# Fitting a nanobody to the loops of RidA

This site on RidA, an enamine deaminase from Actinomycetes, consists mostly of loops rich in proline, glycine and alanine. With few large side chains to hold, a binder has to make use of shallow nonpolar patches and exposed backbone.

Target sequence: MRNPTPVTSPAIGPAAGPYSPAVRVGDLLFVSGQGPFRPDGSQAGPTFHDQAEAVFDNIAALAAEAGTSLAHAVRIGCYLSTLAHFAEWNEACQRRLSAPHPARTTVPVALPGFDIEVDAVLWIPPASEDAASEDAAR

Starting nanobody: QVQLQESGGGLVQAGGSLRLSCAASGNTISNYRMGWYRQAPGKEREFVAGIGLGGTNYADSVKGRFTISRDNAKNTVYLQMNSLKPEDTAVYYCAAIGGGSASAYWGQGTQVTVSS

Co-folded model of the target and the binder:
Amino acid sequence: MRNPTPVTSPAIGPAAGPYSPAVRVGDLLFVSGQGPFRPDGSQAGPTFHDQAEAVFDNIAALAAEAGTSLAHAVRIGCYLSTLAHFAEWNEACQRRLSAPHPARTTVPVALPGFDIEVDAVLWIPPASEDAASEDAAR
Amino acid sequence: QVQLQESGGGLVQAGGSLRLSCAASGNTISNYRMGWYRQAPGKEREFVAGIGLGGTNYADSVKGRFTISRDNAKNTVYLQMNSLKPEDTAVYYCAAIGGGSASAYWGQGTQVTVSS
């Protein structure tokens, strides 16, 4: 078993407590719960759509640092301020994720001043380069 | 672990100005996304201004009136508030937003009251 390694991104900055923004173990990336905060320190919103986009952008930034993307999400945990957002959450997943869809949990929880938090596990493919698939098309 | 302490709040007449300070200790804030938030009685906490690696941003209600800045040598973030309105009355909180977390470190808050 390879040792876990922490993963960060310049877009989101260093951890502010006893956690890692993400941890790589072998070919998996474990991503801590992301809130709807942008690189400039602003909070996205007020719409749910804008918040969900910012959350997925944060996950995508961490994924890119590990050589993977949202297309390789295998597990998603979602924490909503109310289940009234469930349909909008499904729309965000359709917009930002790819088939096959990740294993998913969605629950309502108290959130401090925003409507969505998401954690994830992503698969890190070997030699995750798009150039290989373009070369195969020749 | 970062700790935040706000100061500079108080009572001010409409049209007046205040400067809030957020002194950080326990870690340097130069690499953190930093923000000011406010909460009026009976309302949810709302974003006011942010400063981070990608620059600054402001809530629409404060654009042109409020300015966020950072002094890394003093490990301090400021909010200059001009042309204050009664609607700006709230407790103002400083936040340090860590990478990879929905959680932030929050200060204790400082009261700003704008009288007509």
């Amino acid at each position: 078993m390879r040792n876990p390694t922490p993963v960060t991104s310049p877009a989101i900055g260093p951890a502010a407590g006893p956690y890692s923004p993400a941890v790589r173990v072998g070919d998996l990336l474990f991503v801590s719960g992301q809130g709807p905060f942008r690189p400039d320190g602003s909070q996205a919103g007020p719409t749910f759509h804008d918040q969900a986009e910012a959350v997925f952008d944060n996950i995508a930034a961490l994924a890119a640092e590990a050589g993977t993307s949202l297309a390789h999400a295998v597990r998603i945990g979602c924490y909503l301020s109310t289940l009234a957002h469930f349909a909008e959450w499904n729309e965000a997943c359709q917009r930002r994720l790819s088939a096959p869809h990740p294993a998913r949990t969605t629950v309502p929880v108290a959130l401090p001043g925003f409507d969505i938090e998401v954690d994830a596990v992503l698969w890190i493919p070997p030699a995750s380069e798009d150039a290989a698939s373009e070369d195969a098309a020749r | 672990q970062v700790q935040l302490q706000e100061s500079g709040g108080g009572l001010v007449q409409a049209g007046g100005s205040l400067r809030l300070s957020c002194a950080a200790s326990g870690n340097t804030i130069s690499n953190y996304r930093m923000g000011w938030y406010r909460q009026a009685p009976g309302k949810e906490r709302e974003f006011v201004a942010g400063i981070g690696l990608g620059g600054t941003n402001y809530a629409d209600s404060v654009k042109g009136r409020f300015t966020i800045s950072r002094d890394n040598a003093k490990n301090t973030v400021y909010l200059q508030m001009n042309s204050l309105k009664p609607e700006d009355t709230a407790v103002y909180y400083c936040a340090a937003i860590g990478g990879g977390s929905a959680s932030a470190y929050w200060g204790q808050g400082t009261q700003v009251t704008v009288s007509s």

Numbering runs sequentially along each chain and follows no antibody scheme. All structures were predicted and all outcomes computed from their interfaces; nothing was measured.

At the start, the binder's CDR1 lay against target residues 12–16 and reached across to 37–41. CDR2 and the framework met target residues 40–43, while CDR3 touched target Tyr19, Phe37 and nearby residues. Each candidate was made from the parent, the best design so far, and replaced it only if predicted to be better.

## 1. G50Q

Binder Gly50, in CDR2, only grazed target Asp40 and Gly41. Computationally, the binder carrying G50Q compared unfavorably with the parent. It could not be placed reliably on the target. The neighboring binder residues hydrogen-bonded to the backbone of target Asp40, and so close an approach may have left no room for glutamine.

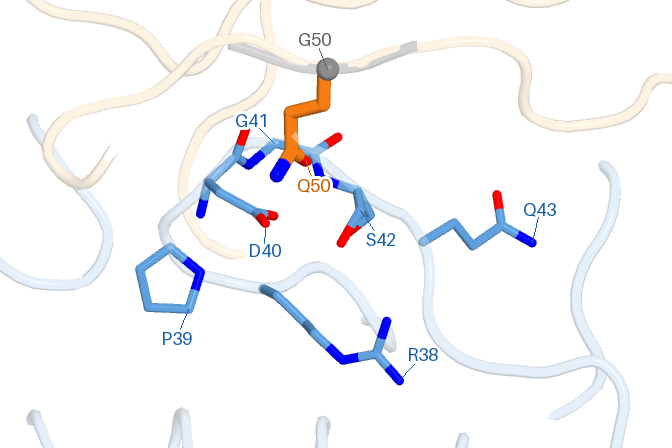
G50Q overlaid on the parent's pose near target Asp40 and Gly41, with the old side chain gray, the new one orange and target residues blue. In every panel, a dashed line is a polar contact in that particular model; the description keeps to bonds found in a majority of the models.

## 2. G54L

Binder Gly54, also in CDR2, had marginal contact with target Pro39 and Asp40. G54L was flagged as a predicted affinity gain and became the parent.

Leu54 packed against target Pro10, Ala11 and Pro39, probably covering a nonpolar patch that glycine had left open. Elsewhere, binder Tyr37 gained a hydrogen bond to the backbone of target Gly41, while binder Arg33 stopped packing against that glycine.

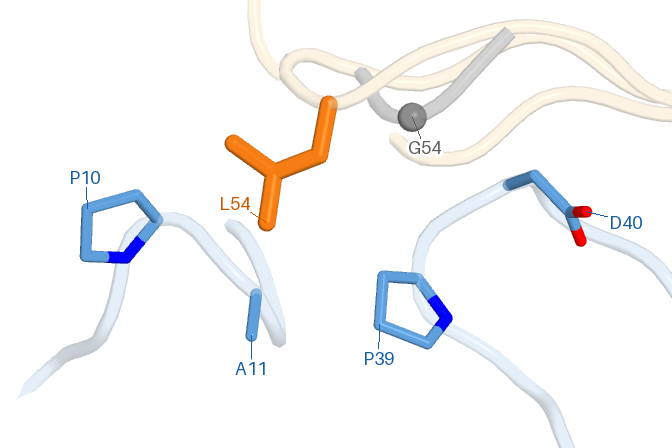
G54L with target Pro10, Ala11, Pro39 and Asp40.

## 3. Y32W

In CDR1, binder Tyr32 lay against target Pro14, Ala15 and Ala16 and hydrogen-bonded to the Ala15 backbone. The model suggested that Y32W left affinity about where it was, so the parent stayed.

Tryptophan still covered target Pro14 and Ala16 but lost Ala15, and binder Arg33 lost its bond to the backbone of target Arg38. The larger ring apparently offered no net benefit, and the tyrosine's hydrogen bond seemed dispensable.

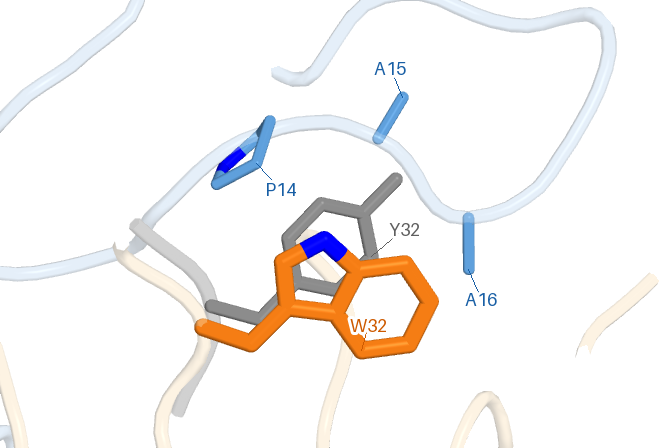
Y32W beside target Pro14, Ala15 and Ala16.

## 4. N31F

Binder Asn31, in CDR1, rested on target Pro14. With N31F, the binder was expected to grip the target far more loosely than the parent did. No dependable binding arrangement emerged. Aromatic rings often stack well on proline, but this one may have been too bulky or may have disturbed the shape of CDR1.

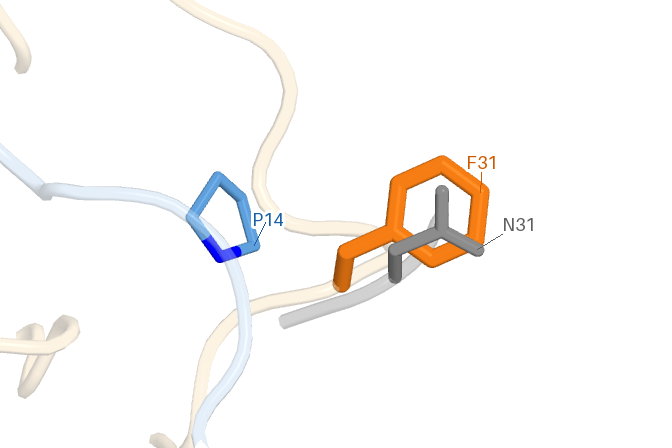
N31F next to target Pro14.

## 5. T56Y

Binder Thr56, in CDR2, just brushed target Asp40. Built from the parent, the T56Y variant was predicted to be much the weaker binder. Its position on the target was uncertain. The original slight contact did not explain so large an effect.

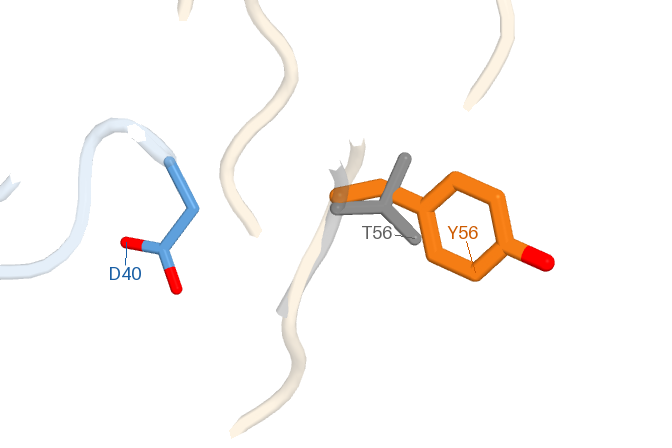
T56Y overlaid on the parent's pose near target Asp40.

## 6. R33Y

Binder Arg33, in CDR1, hydrogen-bonded to the backbone of target Ile12, Phe37 and Arg38 and packed against Ile12 and Pro39. Computationally, the binder carrying R33Y compared very poorly with the parent, and no trustworthy complex was obtained.

Arginine's guanidinium group can donate hydrogen bonds to several carbonyls at once, and here it probably tied two target loops together. A rigid ring with one hydroxyl could hardly do the same.

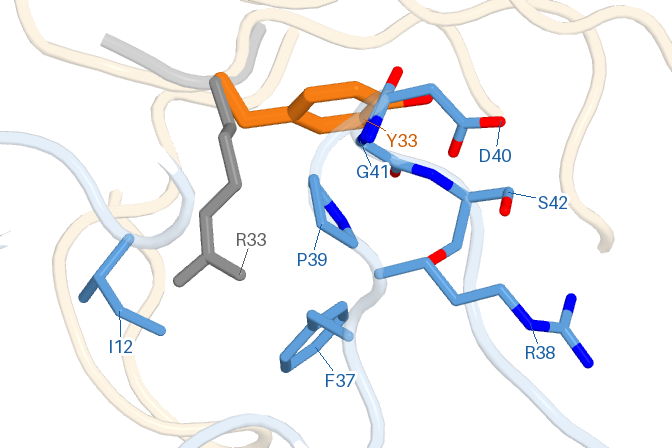
R33Y overlaid on the parent's pose among target Ile12, Phe37, Arg38 and Pro39.

## 7. G52S/I97F

Binder Gly52, in CDR2, lightly touched target Pro39 and Asp40, while binder Ile97, in CDR3, packed against target Phe37 and Gly41. G52S/I97F was flagged as a predicted affinity loss. The model could not settle on a placement. Both changes added bulk near the same target loop, so either could have crowded it.

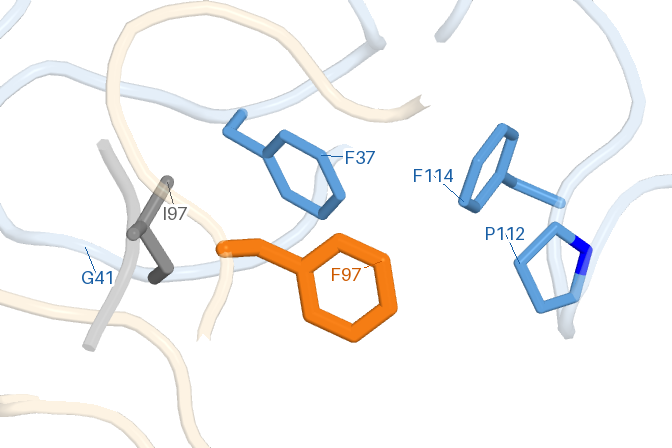
I97F with target Phe37, Gly41, Pro112 and Phe114.

## 8. G98R

Binder Gly98, in CDR3, skimmed target Ile12, Pro14, Ala16 and Tyr19. The model suggested that G98R left affinity far lower than before. The predicted arrangement was unreliable. A long, charged side chain probably fitted badly in this confined, largely nonpolar space.

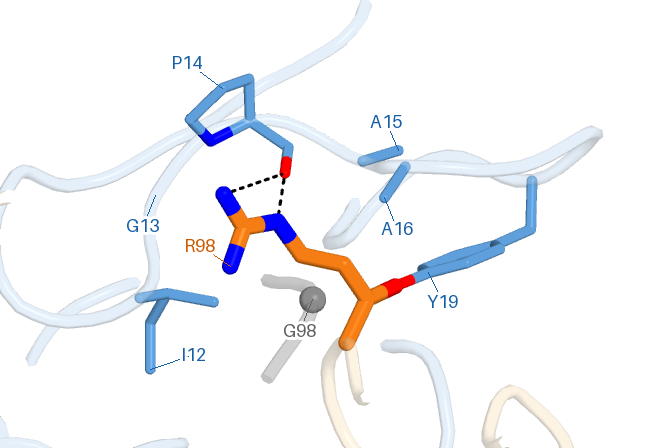
G98R amid target Ile12, Pro14, Ala16 and Tyr19.

## 9. L54R/G98L

Binder Leu54 covered target Pro10, Ala11 and Pro39, and binder Gly98 still sat loosely by target Ile12, Pro14, Ala16 and Tyr19. With L54R/G98L, the binder was expected to hold the target much more weakly than the parent did, and it found no convincing pose.

Arginine put a charge on a nonpolar patch, and leucine may have been too large for position 98. The two effects could not be separated.

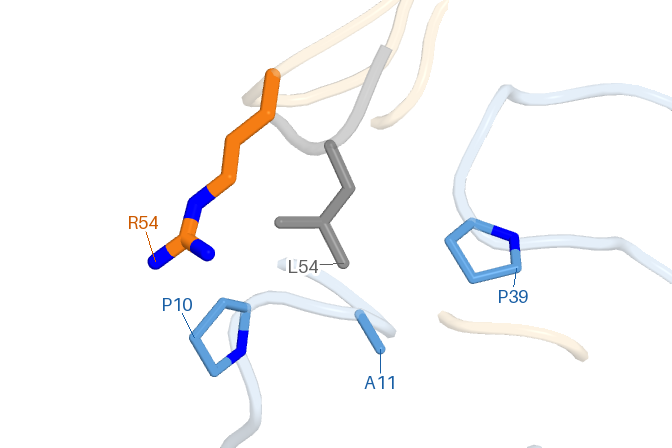
L54R overlaid on the parent's pose by target Pro10, Ala11 and Pro39.

## 10. Y32V

Binder Tyr32 still lay along target residues 14–16, hydrogen-bonded to the Ala15 backbone. The Y32V variant was predicted to be by far the stronger binder and became the parent.

Valine itself hardly touched those residues, but binder Val2 and Asn27 now packed against target Ala16, and Val2 formed a backbone-to-backbone hydrogen bond with it. Binder Ile97 lost contact with target Gly41, and binder Tyr105 lost a bond to the backbone of target Ala16. Removing the ring probably let the target loop settle against the nanobody's N-terminus, which tryptophan, being bulky too, had not allowed.

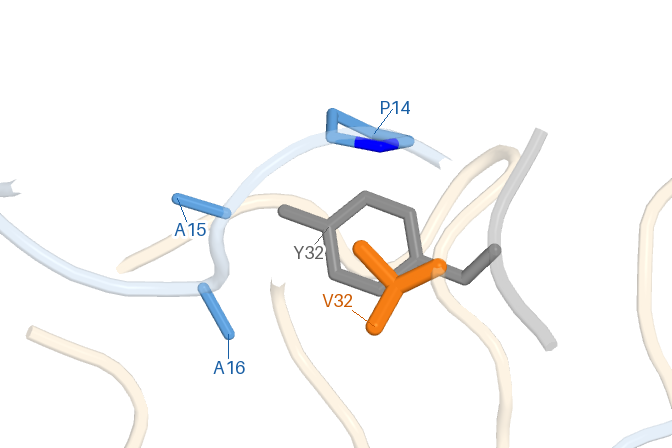
Y32V beside target Pro14, Ala15 and Ala16.

## 11. I97D

Binder Ile97 packed against target Phe37. Computationally, the binder carrying I97D fared far worse than the parent. It had no well-defined place on the target. Aspartate probably gave up the hydrophobic contact and brought a charge against the aromatic ring, where shedding water would be costly.

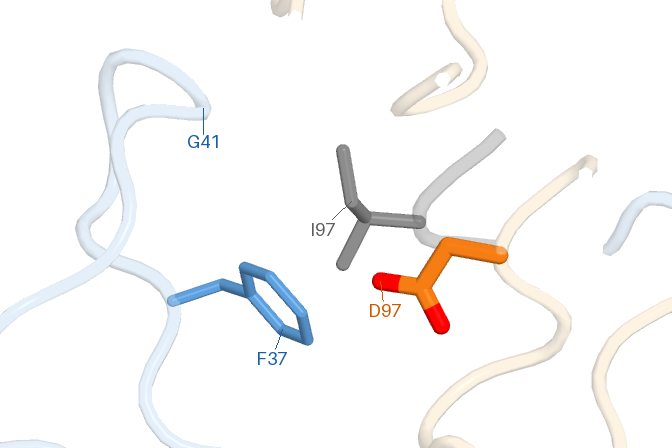
I97D with target Phe37 and Gly41.

## 12. V32Y/G98P

Binder Val32 made only faint contact with target residues 14–16, and the backbone of binder Gly98 hydrogen-bonded to target Tyr19. V32Y/G98P was flagged as a large predicted affinity loss, with no credible pose.

Restoring tyrosine presumably undid the earlier gain. The previous parent had held a pose with Tyr32, however, and differed from this candidate only at position 98. That implicated proline, which lacks an amide hydrogen and restricts the backbone.

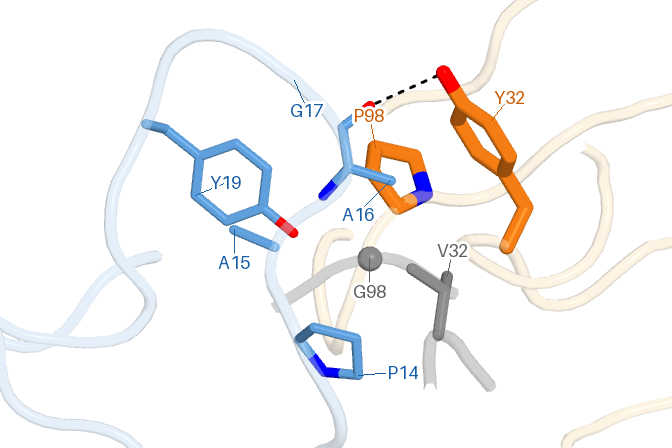
V32Y/G98P near target Pro14, Ala15, Ala16 and Tyr19.

## 13. I51M/Y105W

Binder Ile51, in CDR2, shared a backbone hydrogen bond with target Asp40, and binder Tyr105, in CDR3, lay against target Ala16 and Tyr19. The model suggested that I51M/Y105W left affinity higher than before, and this candidate became the parent.

Met51 kept the backbone bond, while Trp105 only grazed target Ala16. These contacts did not explain the gain, and neither change could be credited alone.

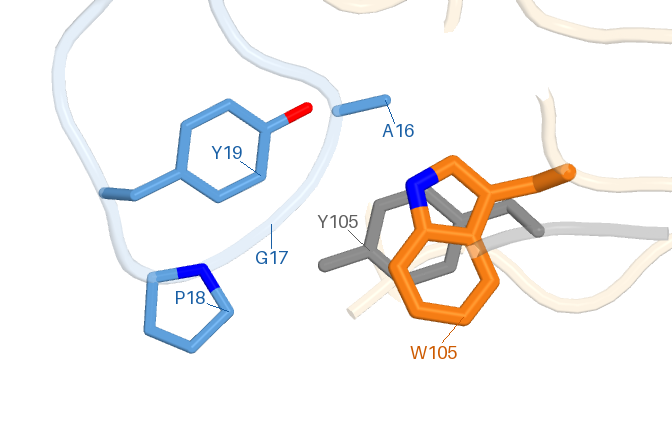
Y105W near target Ala16, Gly17, Pro18 and Tyr19.

## 14. R33F

Binder Arg33 still bridged the backbone of target Ile12, Phe37 and Arg38, packing against Ile12 and Pro39. With R33F, the binder was expected to grip far less tightly than the parent. It could not be positioned with confidence. Phenylalanine has no side-chain donors, and together with the tyrosine result this suggested that aromatic packing could not replace arginine's hydrogen bonds.

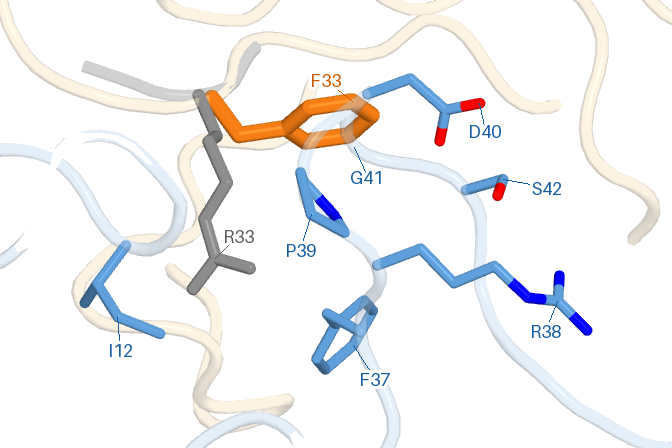
R33F overlaid on the parent's pose among target Ile12, Phe37, Arg38 and Pro39.

## 15. G99H

The backbone of binder Gly99, in CDR3, hydrogen-bonded to target Gln34. The G99H variant was predicted to be a much weaker binder than the parent.

Histidine packed against target Tyr19 and Gln34 and bonded to the backbone of target Gly33. Binder Gly100 also bonded to that glycine, and binder Ser101 reached target Pro112 and Glu117. However, binder Gly98 lost its bond to target Tyr19, and binder Tyr37 no longer packed against target Gln43. The new contacts may have come at the price of a strained CDR3, though they did not themselves account for the loss.

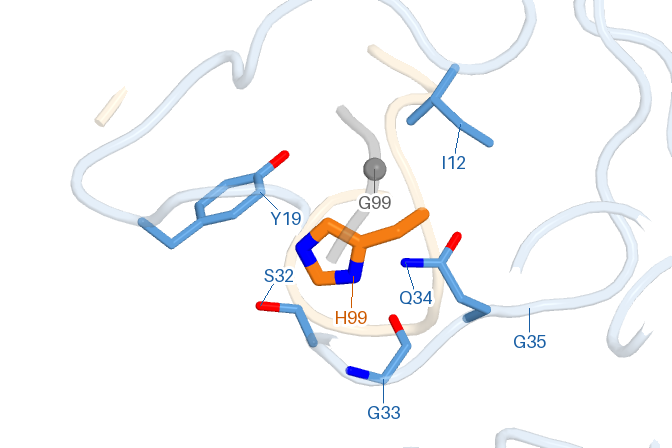
G99H with target Tyr19, Gly33 and Gln34.

## 16. G98T

Binder Gly98 held target Tyr19 through a backbone hydrogen bond. Computationally, the binder carrying G98T bound comparably to the parent, which was kept.

Threonine packed against target Ala16 and Tyr19 and hydrogen-bonded to Tyr19, while binder Phe47 gained contact with target Gly41. In this parent, at least, position 98 seemed to accept a small side chain that preserved a bond to the tyrosine.

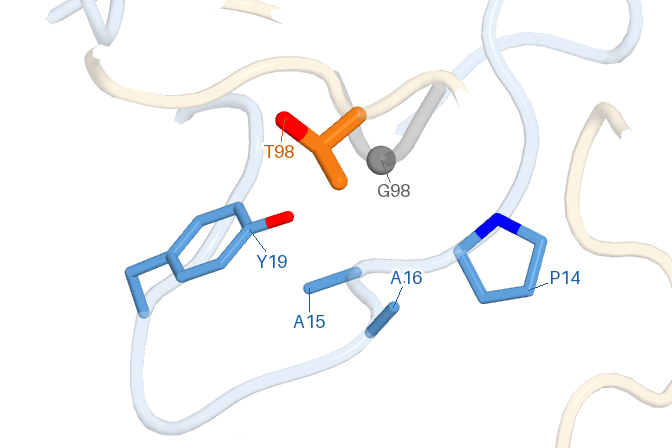
G98T beside target Ala16 and Tyr19.

## 17. S101R/S103R

In CDR3, binder Ser101 made a backbone-to-backbone hydrogen bond with target Gly33, whereas binder Ser103 had no consistent partner. S101R/S103R was flagged as a large predicted drop in affinity.

Arg101 lost the bond and merely brushed target Glu117, and Arg103 found no steady contact either. The pair may have displaced the loop without earning a salt bridge in return, but the cost could not be assigned to either one.

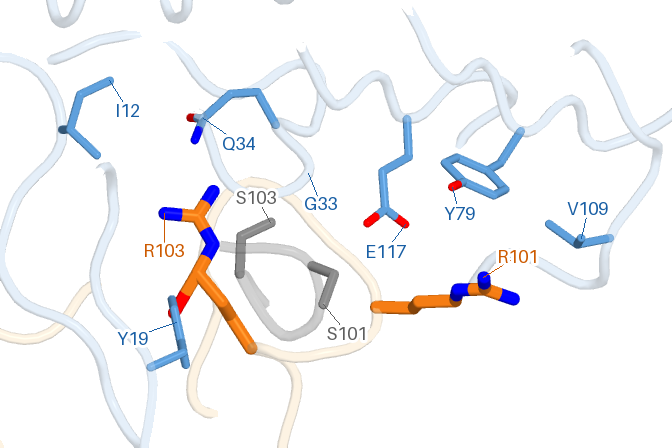
S101R/S103R with target Gly33, Gln34 and Glu117.

## 18. V32P/I97T

Binder Val32 rested on target Pro14, and binder Ile97 on target Phe37. The model suggested that V32P/I97T left affinity far below the parent's. No reliable complex resulted. Proline could have distorted CDR1 beside binder Arg33, and threonine offered target Phe37 less nonpolar surface; either might have been responsible.

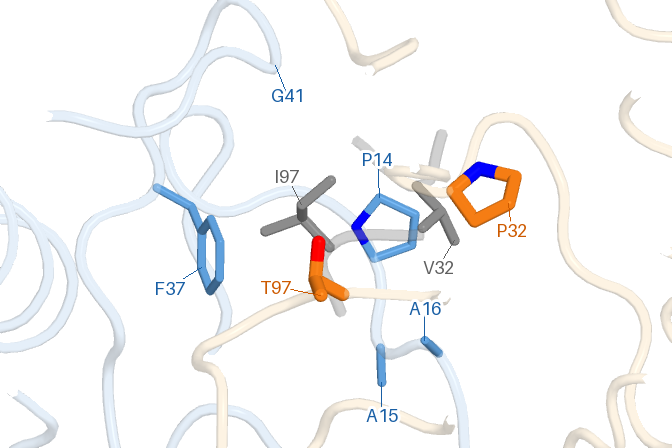
V32P/I97T with target Pro14, Ala16 and Phe37.

## The resulting design

The best design was candidate 13, which carried Y32V/I51M/G54L/Y105W. It was predicted to bind far better than the starting nanobody, and its interface was modelled with confidence.

Final sequence: QVQLQESGGGLVQAGGSLRLSCAASGNTISNVRMGWYRQAPGKEREFVAGMGLLGTNYADSVKGRFTISRDNAKNTVYLQMNSLKPEDTAVYYCAAIGGGSASAWWGQGTQVTVSS

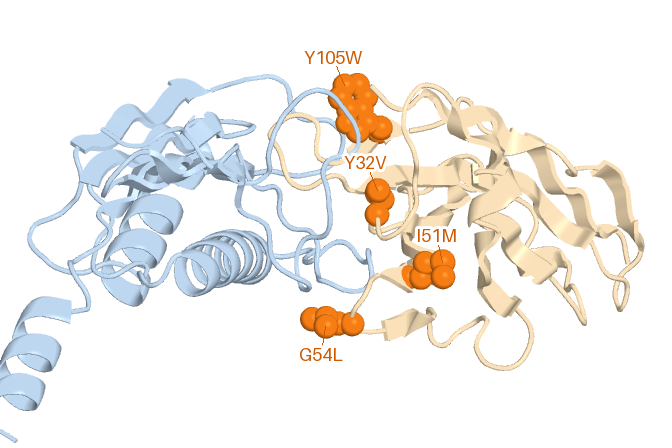
The whole final complex, with the target pale blue, the binder pale orange and side chains that differ from the start as orange spheres.

## What this target wants from a binder

The predictions favored hydrogen bonds to the target's backbone, supported by aliphatic packing. Binder Arg33 was central, linking target Ile12, Phe37 and Arg38. Leucine at binder position 54 suited the patch of target Pro10, Ala11 and Pro39, and isoleucine at 97 suited target Phe37. A compact valine at binder position 32 appeared to let binder Val2 and Asn27 reach target Ala16.

Around that core, binder Asn31 rested on target Pro14, and binder Tyr37, Phe47, Met51 and Asn57 held target residues 40–43. Met51 and Trp105 were favored only as a pair. The backbone of binder Gly98, Gly99 and Ser101 bonded to target Tyr19, Gln34 and Gly33, respectively, and small residues seemed best there, with threonine tolerated at 98.

The predictions disfavored aromatic rings at binder positions 31, 33 and 56, glutamine at 50, aspartate at 97, arginine or proline at 98, histidine at 99, and paired arginines at 101 and 103. Extra contacts alone did not guarantee a better design, and the largest predicted gain came from making a side chain smaller.